Shaping a nanobody against a PEGA domain-containing protein

The target is a PEGA domain-containing protein, or possibly one domain of it: MRARHHFHIEYLGHSISATVQTGDPGAVEVLVDGKETGNVTTHEDRTVLVRTELPTEPPVPVTVRATPGPGVPRCLLLGPDETEPHVMAPRIF

The binder is a nanobody that starts with this sequence: QVQLVESGGGMVQPGGSLRLSCAASGFTFSSHMMSWVRRAPGKGPEWVSTIMGRSSTTYYADSVKGRFTISRDNAKNTLYLQMNSLKPEDTALYYCARHTRSAYSSSLFDYWGQGTQVTVSS

The predicted pose of the binder on its target:
């Protein structure tokens, strides 16, 4: 049972996208402003952290927290020194 | 209510050292990334260095790597810049800048200090 789920957020004027491919193994791909900046293999429904940064000066580190399951996949964005994550909106294709 | 006050600037000969301080008040200092930004005469702002709020993670512009060290004391609400091996091209007004925590902002910084002047000349 392999499906792709797309998520998006605008953060500090930058477009951050995540694609969660479910399955075992699954995958999470992260894009910043349309450019791939992270790609991790997932196992089962374990939450993964994808660390990347905005292409700014200074660089601004951000983390995508992706949960493939159980249930509907979810993605959150965490900025630097933030304790409350931002919900990444699912995109319907 | 947010206030950033820089100090420690002055005149120094090439090869000398200075330590800048930025006293912060009116916000939770440890929750914000902080930066030093400088403006040389007739030029636009130039980012110098950045430090994360709770970690020792630091970032430097290539022009200052190995010569400048950014640090912070979260108990004293103070940001520092140790500047060694100073060069004439380091002459500038040095600002302490606070990074925004607003996801909606198009600017990285939301508050600035008044600046402290650093002049490097013989």

The site on the target includes a proline-rich stretch from Thr56 to Pro61, a loop from Pro80 to His86 that carries acidic side chains, and a strand and loop from Ile9 to Gly13. The nanobody meets it with its three binding loops, CDR1 to CDR3, and framework residue Trp47. Residues are numbered sequentially along each chain, not by an antibody scheme. All structures and binding outcomes here come from computation rather than measurement.

What happens if the binder's CDR3 takes two replacements, Arg101 to Ser and Ser105 to Glu? The candidate is predicted to bind far worse. Arg101 originally hydrogen-bonds to the backbone of target Asp81 and rests against Glu82, while Ser105 grazes target Leu12 and Gly13. The candidate has no reliable modelled position. Removing a positive charge and adding a negative one may suit this acidic site poorly, but the two effects cannot be separated.

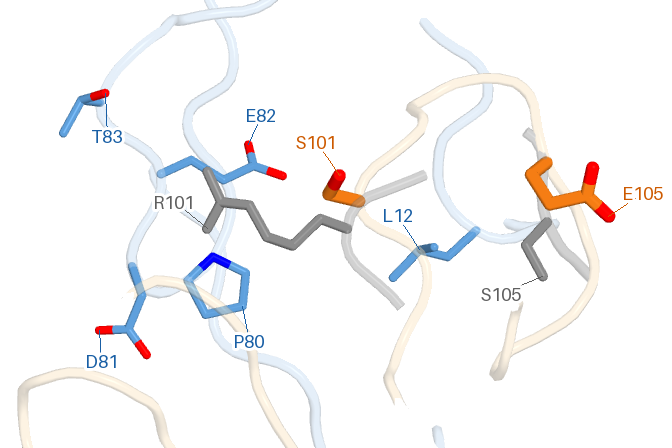
Binder Arg101 to Ser and Ser105 to Glu are shown with target Leu12 and Pro80 to Thr83, with old side chains gray, new ones orange and target residues blue. These views use one predicted model apiece and draw its polar contacts as dashes; only those that persist from model to model count as bonds in the text.

How does the starting design respond to Leu108 to Ile in CDR3? The replacement is predicted to be very damaging. Leucine lies against target Thr56, whereas with isoleucine the binder cannot be placed with confidence. The side chains are equal in size, so shape may matter: isoleucine branches closer to the backbone.

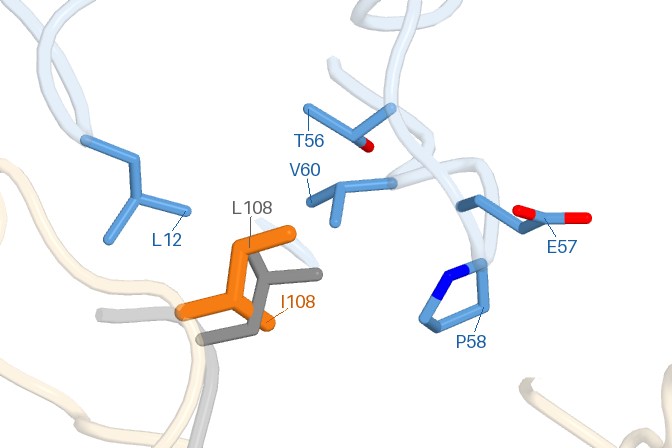
Binder Leu108 to Ile is shown with target Leu12, Thr56, Pro58 and Val60.

What does an added methyl group do in the binder's CDR2, with Gly53 to Ala? It is predicted to destabilize the complex. Alanine keeps the backbone hydrogen bond to target Asp81 and adds packing there. However, binder Arg101 loses target Asp81 and Glu82, and binder Tyr59 loses target Pro59. The local contact seems to come at the expense of the wider fit.

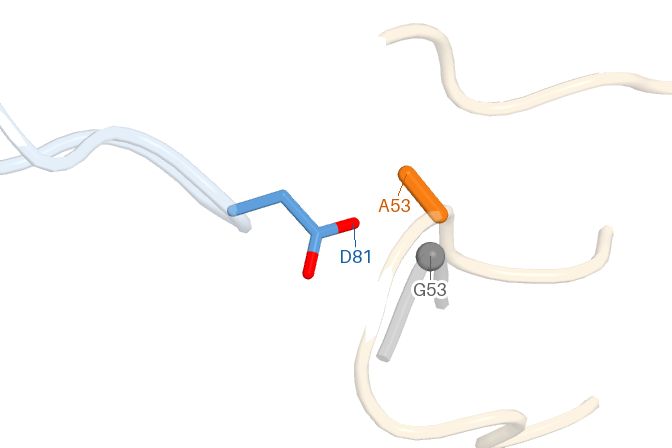
Binder Gly53 to Ala appears beside target Asp81.

What about Gly53 to Tyr, together with Ser107 to Thr in the binder's CDR3? This is a large predicted loss. In the starting design Gly53 bonds to target Asp81 and Ser107 only brushes target Leu12; the new contacts are too uncertain to read. An aromatic ring could crowd the acidic loop, though threonine may also contribute.

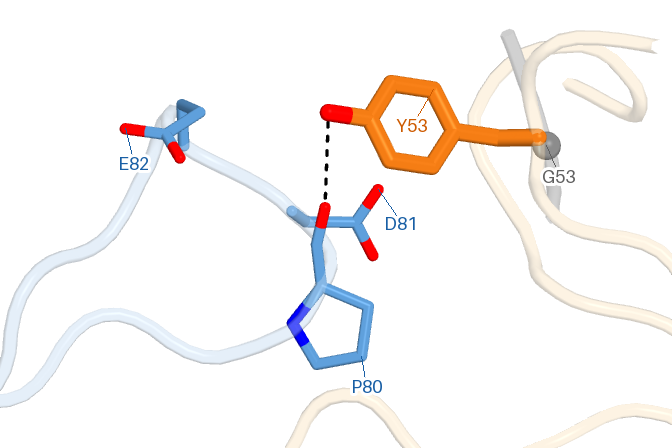
Binder Gly53 to Tyr is drawn with target Pro80, Asp81 and Glu82.

How does the binder fare with Arg101 to Phe alone? It is predicted to bind much worse, and no dependable arrangement emerges. Phenylalanine offers bulk, but it can neither donate arginine's hydrogen bond to the backbone of target Asp81 nor complement the charge of Glu82. This suggests that arginine's polar end matters.

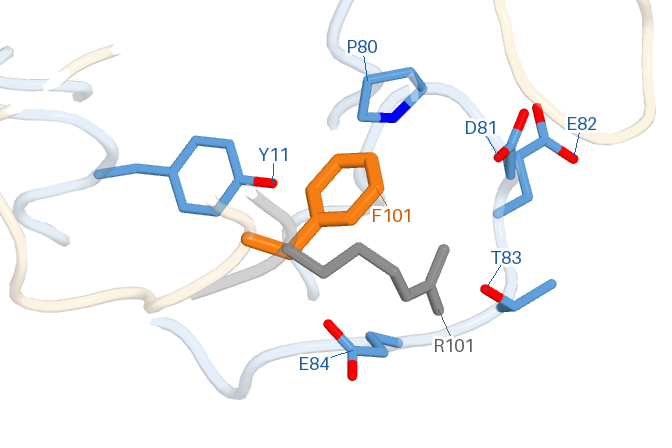
Binder Arg101 to Phe is shown with target Tyr11 and Pro80 to Glu84.

What follows from adding positive charge to CDR3 with Ser105 to Arg? The replacement is predicted to be damaging. Serine and arginine both make only glancing contact with target Leu12 and Gly13, so the contacts do not explain the loss.

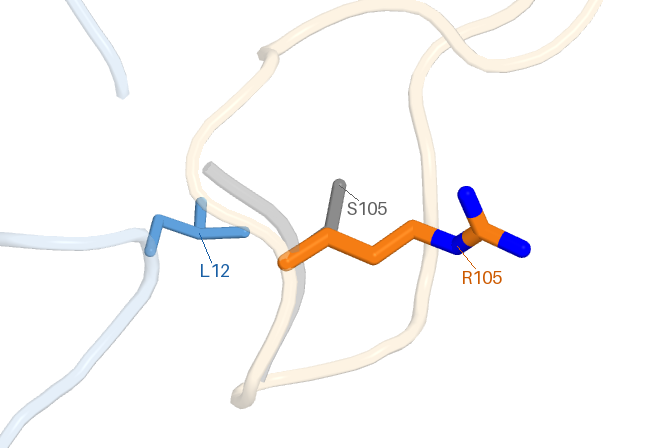
Binder Ser105 to Arg appears with target Leu12.

What if Ser35 to Tyr in CDR1 accompanies Leu108 to Val in CDR3? The pair is predicted to be tolerated, with little overall change. Tyr35 presses on target Pro58, which serine hardly reaches, and Val108 keeps target Thr56 while adding Pro58 and Val60. Binder Met33 and His99 also gain contacts, but binder Trp47, Thr50 and Tyr59 lose target Glu57, Pro58 and Pro59, respectively. The changes appear to cancel, and the starting sequence remains the best design so far.

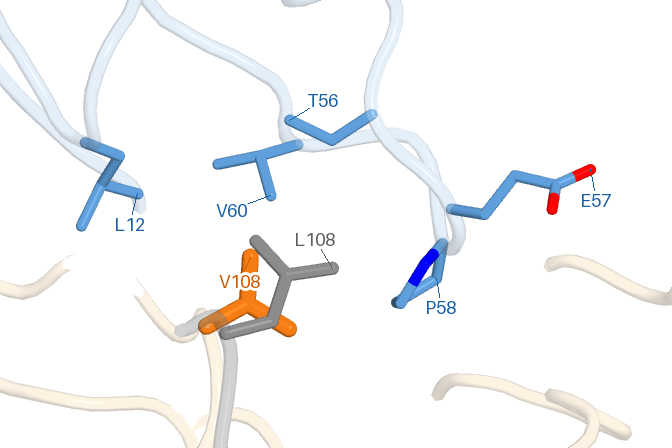
Binder Leu108 to Val is drawn with target Leu12, Thr56, Pro58 and Val60.

What is the effect of Ala103 to Trp in the binder's CDR3? It is predicted to destabilize the complex severely. Alanine sits against target Tyr11 and forms a backbone-to-backbone hydrogen bond with Leu12. The candidate yields no trustworthy placement, perhaps because tryptophan's rigid double ring cannot fit while the backbones stay paired.

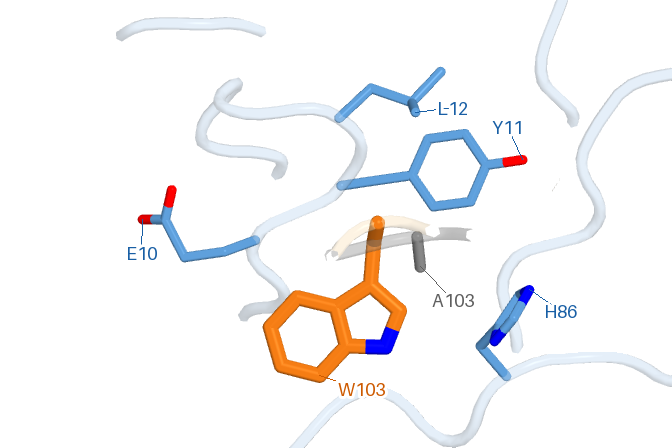
Binder Ala103 to Trp is laid onto the earlier design's pose, with target Glu10, Tyr11, Leu12 and His86.

What comes of removing a methyl group in CDR2, with Thr50 to Ser? This is predicted to be advantageous. Threonine packs against target Pro58, while serine only skims it. Binder Phe109 now reaches Pro58, binder Trp47 adds target Pro59, and the backbone of binder Met33 bonds to target Asp81, although binder His99 loses Pro58. The smaller side chain may let the prolines settle against the binder's aromatic residues. This candidate becomes the best design so far, and Ser50 is carried forward.

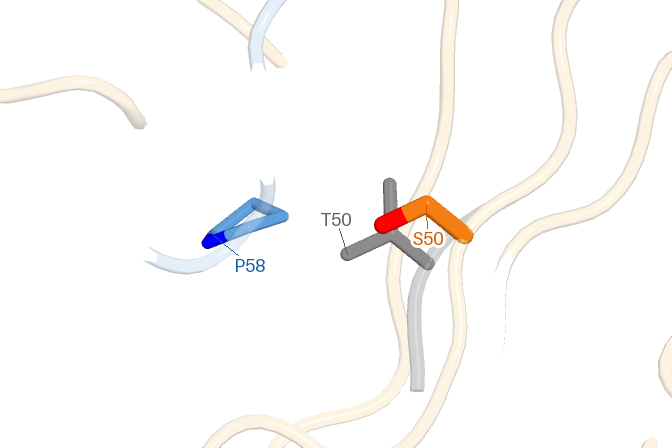
Binder Thr50 to Ser is shown beside target Pro58.

And what happens with Ser50 to Gly at the same position? The candidate is predicted to bind far worse than the best design so far. Serine's touch on target Pro58 is light, yet without it the binder has no convincing position. Glycine may leave a cavity or make the backbone too flexible.

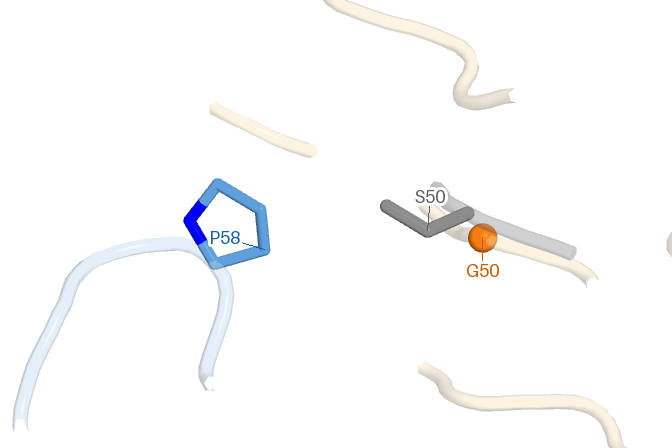
Binder Ser50 to Gly is shown beside target Pro58.

How does the Ser50 design take Gly53 to His in CDR2? The result is a predicted loss. Histidine lies against target Pro80 and Asp81, binder Ser50 packs against target Pro58, and binder Arg101 gains a salt bridge to target Glu84. But the backbones of binder residues 33, 53 and 54 lose their hydrogen bonds to Asp81, and Arg101 loses its bond to that residue's backbone. This network appears to be worth more than the new contacts.

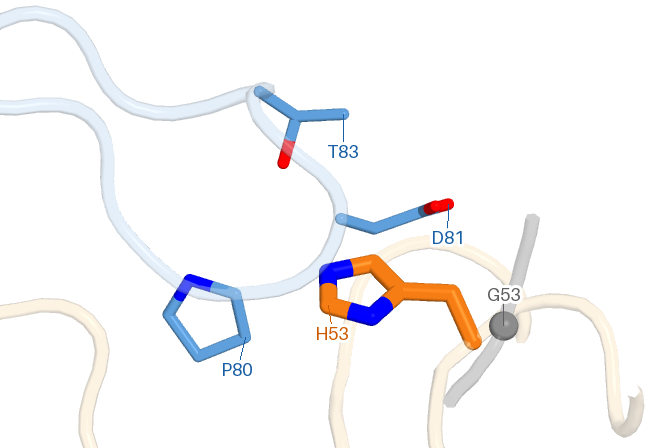
Binder Gly53 to His appears with target Pro80, Asp81 and Thr83.

What does Thr100 to Met do in the binder's CDR3? It is predicted to destabilize the complex. Methionine packs against target Leu12, which threonine scarcely meets, but binder Leu108 loses the contacts with target Pro58 and Val60 that it has in the Ser50 design. Reaching one patch may pull the loop off another.

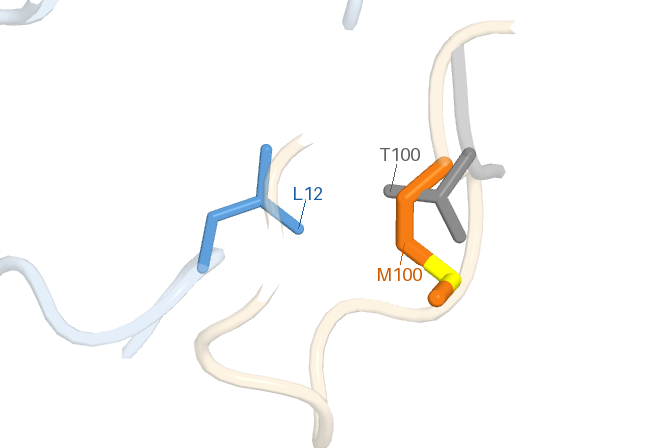
Binder Thr100 to Met is drawn with target Leu12.

What if Ser35 to Ile in CDR1 is paired with Leu108 to Val in CDR3? The combination is predicted to be very damaging. Beforehand, Ser35 grazes target Pro58 and Leu108 covers Pro58 and Val60; afterwards, the binder's placement is uncertain. Val108 is tolerated alongside Tyr35 and Thr50, so the fit around Pro58 probably depends on how these binder positions combine.

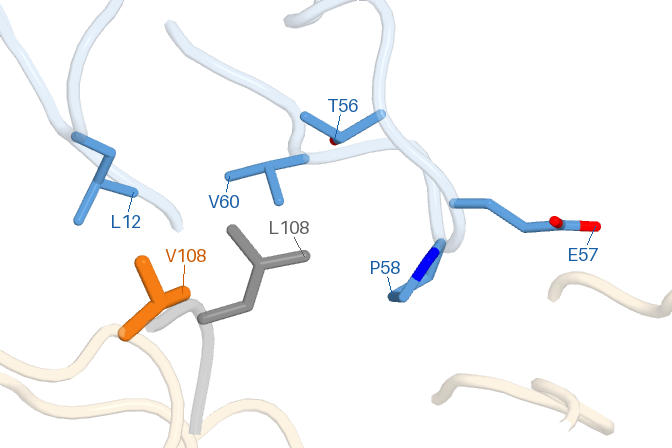
Binder Leu108 to Val is laid onto the earlier design's pose, with target Leu12, Thr56, Pro58 and Val60.

How do Gly53 to Ala in CDR2 and Ala103 to Val in CDR3 behave together? They are predicted to leave binding about the same. Both positions keep their backbone hydrogen bonds, while Ala53 adds packing on target Asp81 and Val103 reaches target His86 as well as Tyr11. Since Ala53 alone is a predicted loss in the starting design, valine may be offsetting it, though Ser50 could also alter its cost. Neither replacement is kept.

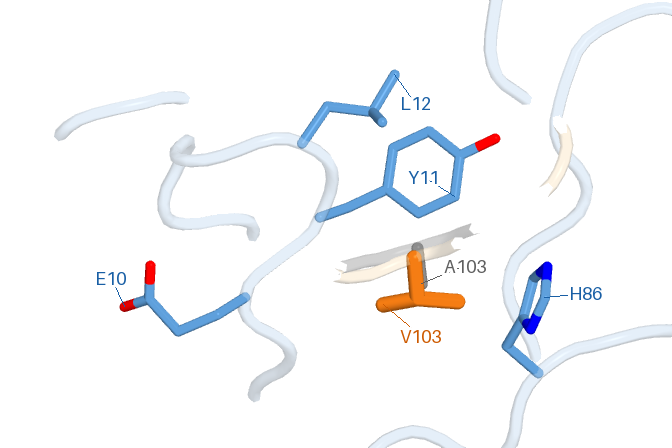
Binder Ala103 to Val is shown with target Glu10, Tyr11, Leu12 and His86.

What about Ser105 to Met and Ser107 to Met, both in CDR3? They bring a large predicted loss. Each serine lightly touches target Leu12, and the candidate gives no reliable picture of new contacts. Small polar residues may support this loop's shape, but neither replacement can be singled out.

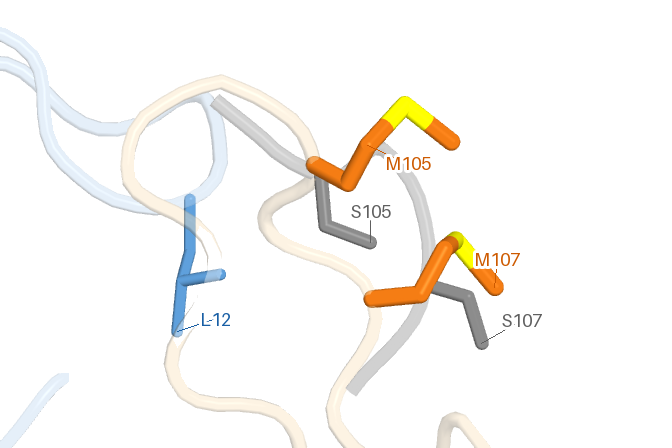
Binder Ser105 to Met and Ser107 to Met are laid onto the earlier design's pose, with target Leu12.

How does the binder respond to Ala103 to Met in CDR3? The replacement is predicted to stabilize the complex. Methionine preserves the contact with target Tyr11 and the backbone bond to Leu12, and extends to Ile9 and His86. Its flexible, unbranched chain plausibly follows a surface that valine covers only partly and tryptophan fits poorly. Met103 joins Ser50 in the best design so far.

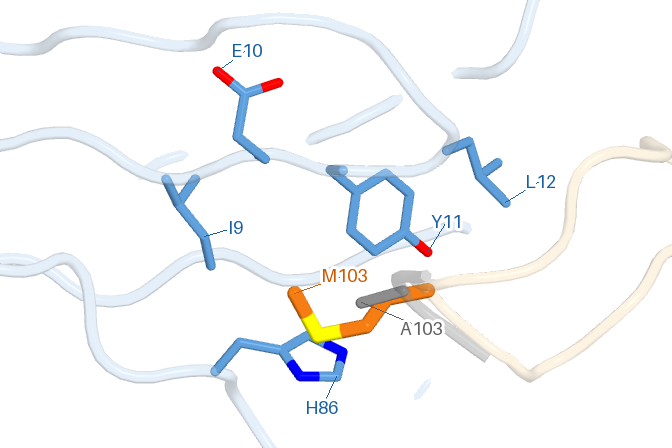
Binder Ala103 to Met appears with target Ile9, Tyr11, Leu12 and His86.

What happens with Tyr59 to Phe in CDR2 and Ser102 to Asp in CDR3? The candidate is predicted to bind better. Without its hydroxyl, the ring keeps target Pro59 and adds Pro61, a natural pairing of nonpolar rings. Asp102, like serine, only brushes target Leu12, and binder Leu108 regains target Thr56. The contacts point toward Phe59, but an effect of Asp102 on the loop cannot be excluded. Both replacements are kept.

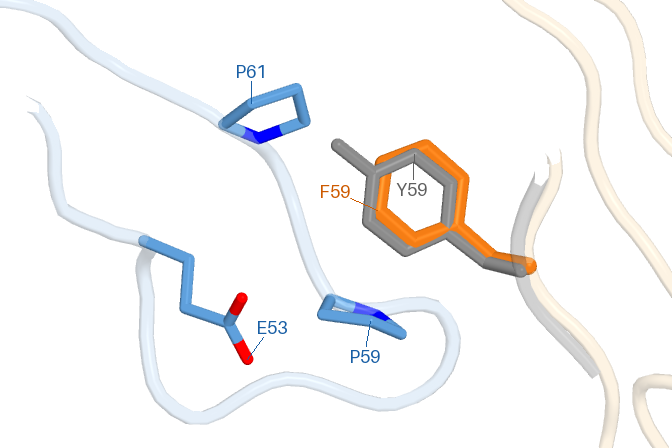
Binder Tyr59 to Phe is drawn with target Glu53, Pro59 and Pro61.

The best design overall combines Thr50 to Ser, Tyr59 to Phe, Ser102 to Asp and Ala103 to Met. Its interface is modelled with confidence, and it is predicted to bind far better than the starting nanobody.

Its sequence is: QVQLVESGGGMVQPGGSLRLSCAASGFTFSSHMMSWVRRAPGKGPEWVSSIMGRSSTTFYADSVKGRFTISRDNAKNTLYLQMNSLKPEDTALYYCARHTRDMYSSSLFDYWGQGTQVTVSS

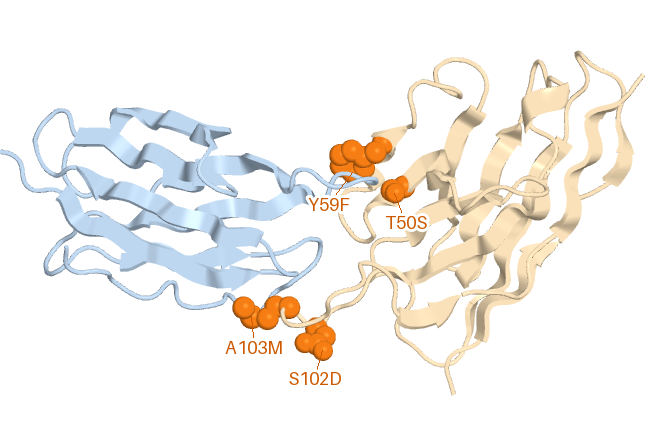
The whole final complex shows the target in pale blue and the binder in pale orange, with side chains that differ from the start as orange spheres.

What, then, does this target want from a binder? Along the target's Thr56 to Pro61 stretch, the predictions favor aromatic and other largely nonpolar side chains, supplied by binder Met33, Trp47, Met52, Phe59, His99, Leu108 and Phe109. Among them, position 50 does better with serine than with threonine or glycine. At target Asp81, they favor hydrogen bonds from the backbones of binder Met33, Gly53 and Arg54 and from the side chains of Arg54 and Arg101. At target Ile9, Tyr11 and His86, they favor a long, flexible, nonpolar side chain at binder position 103, with its backbone still paired to target Leu12.

The predictions argue against bulky residues at binder position 53, giving up Arg101, and introducing Met100, Trp103 or Ile108. They also favor leaving the serines at 105 and 107, although the evidence for 107 comes only from paired replacements. Added packing looks most promising when it preserves the Asp81 hydrogen bonds and the fit around the target's prolines.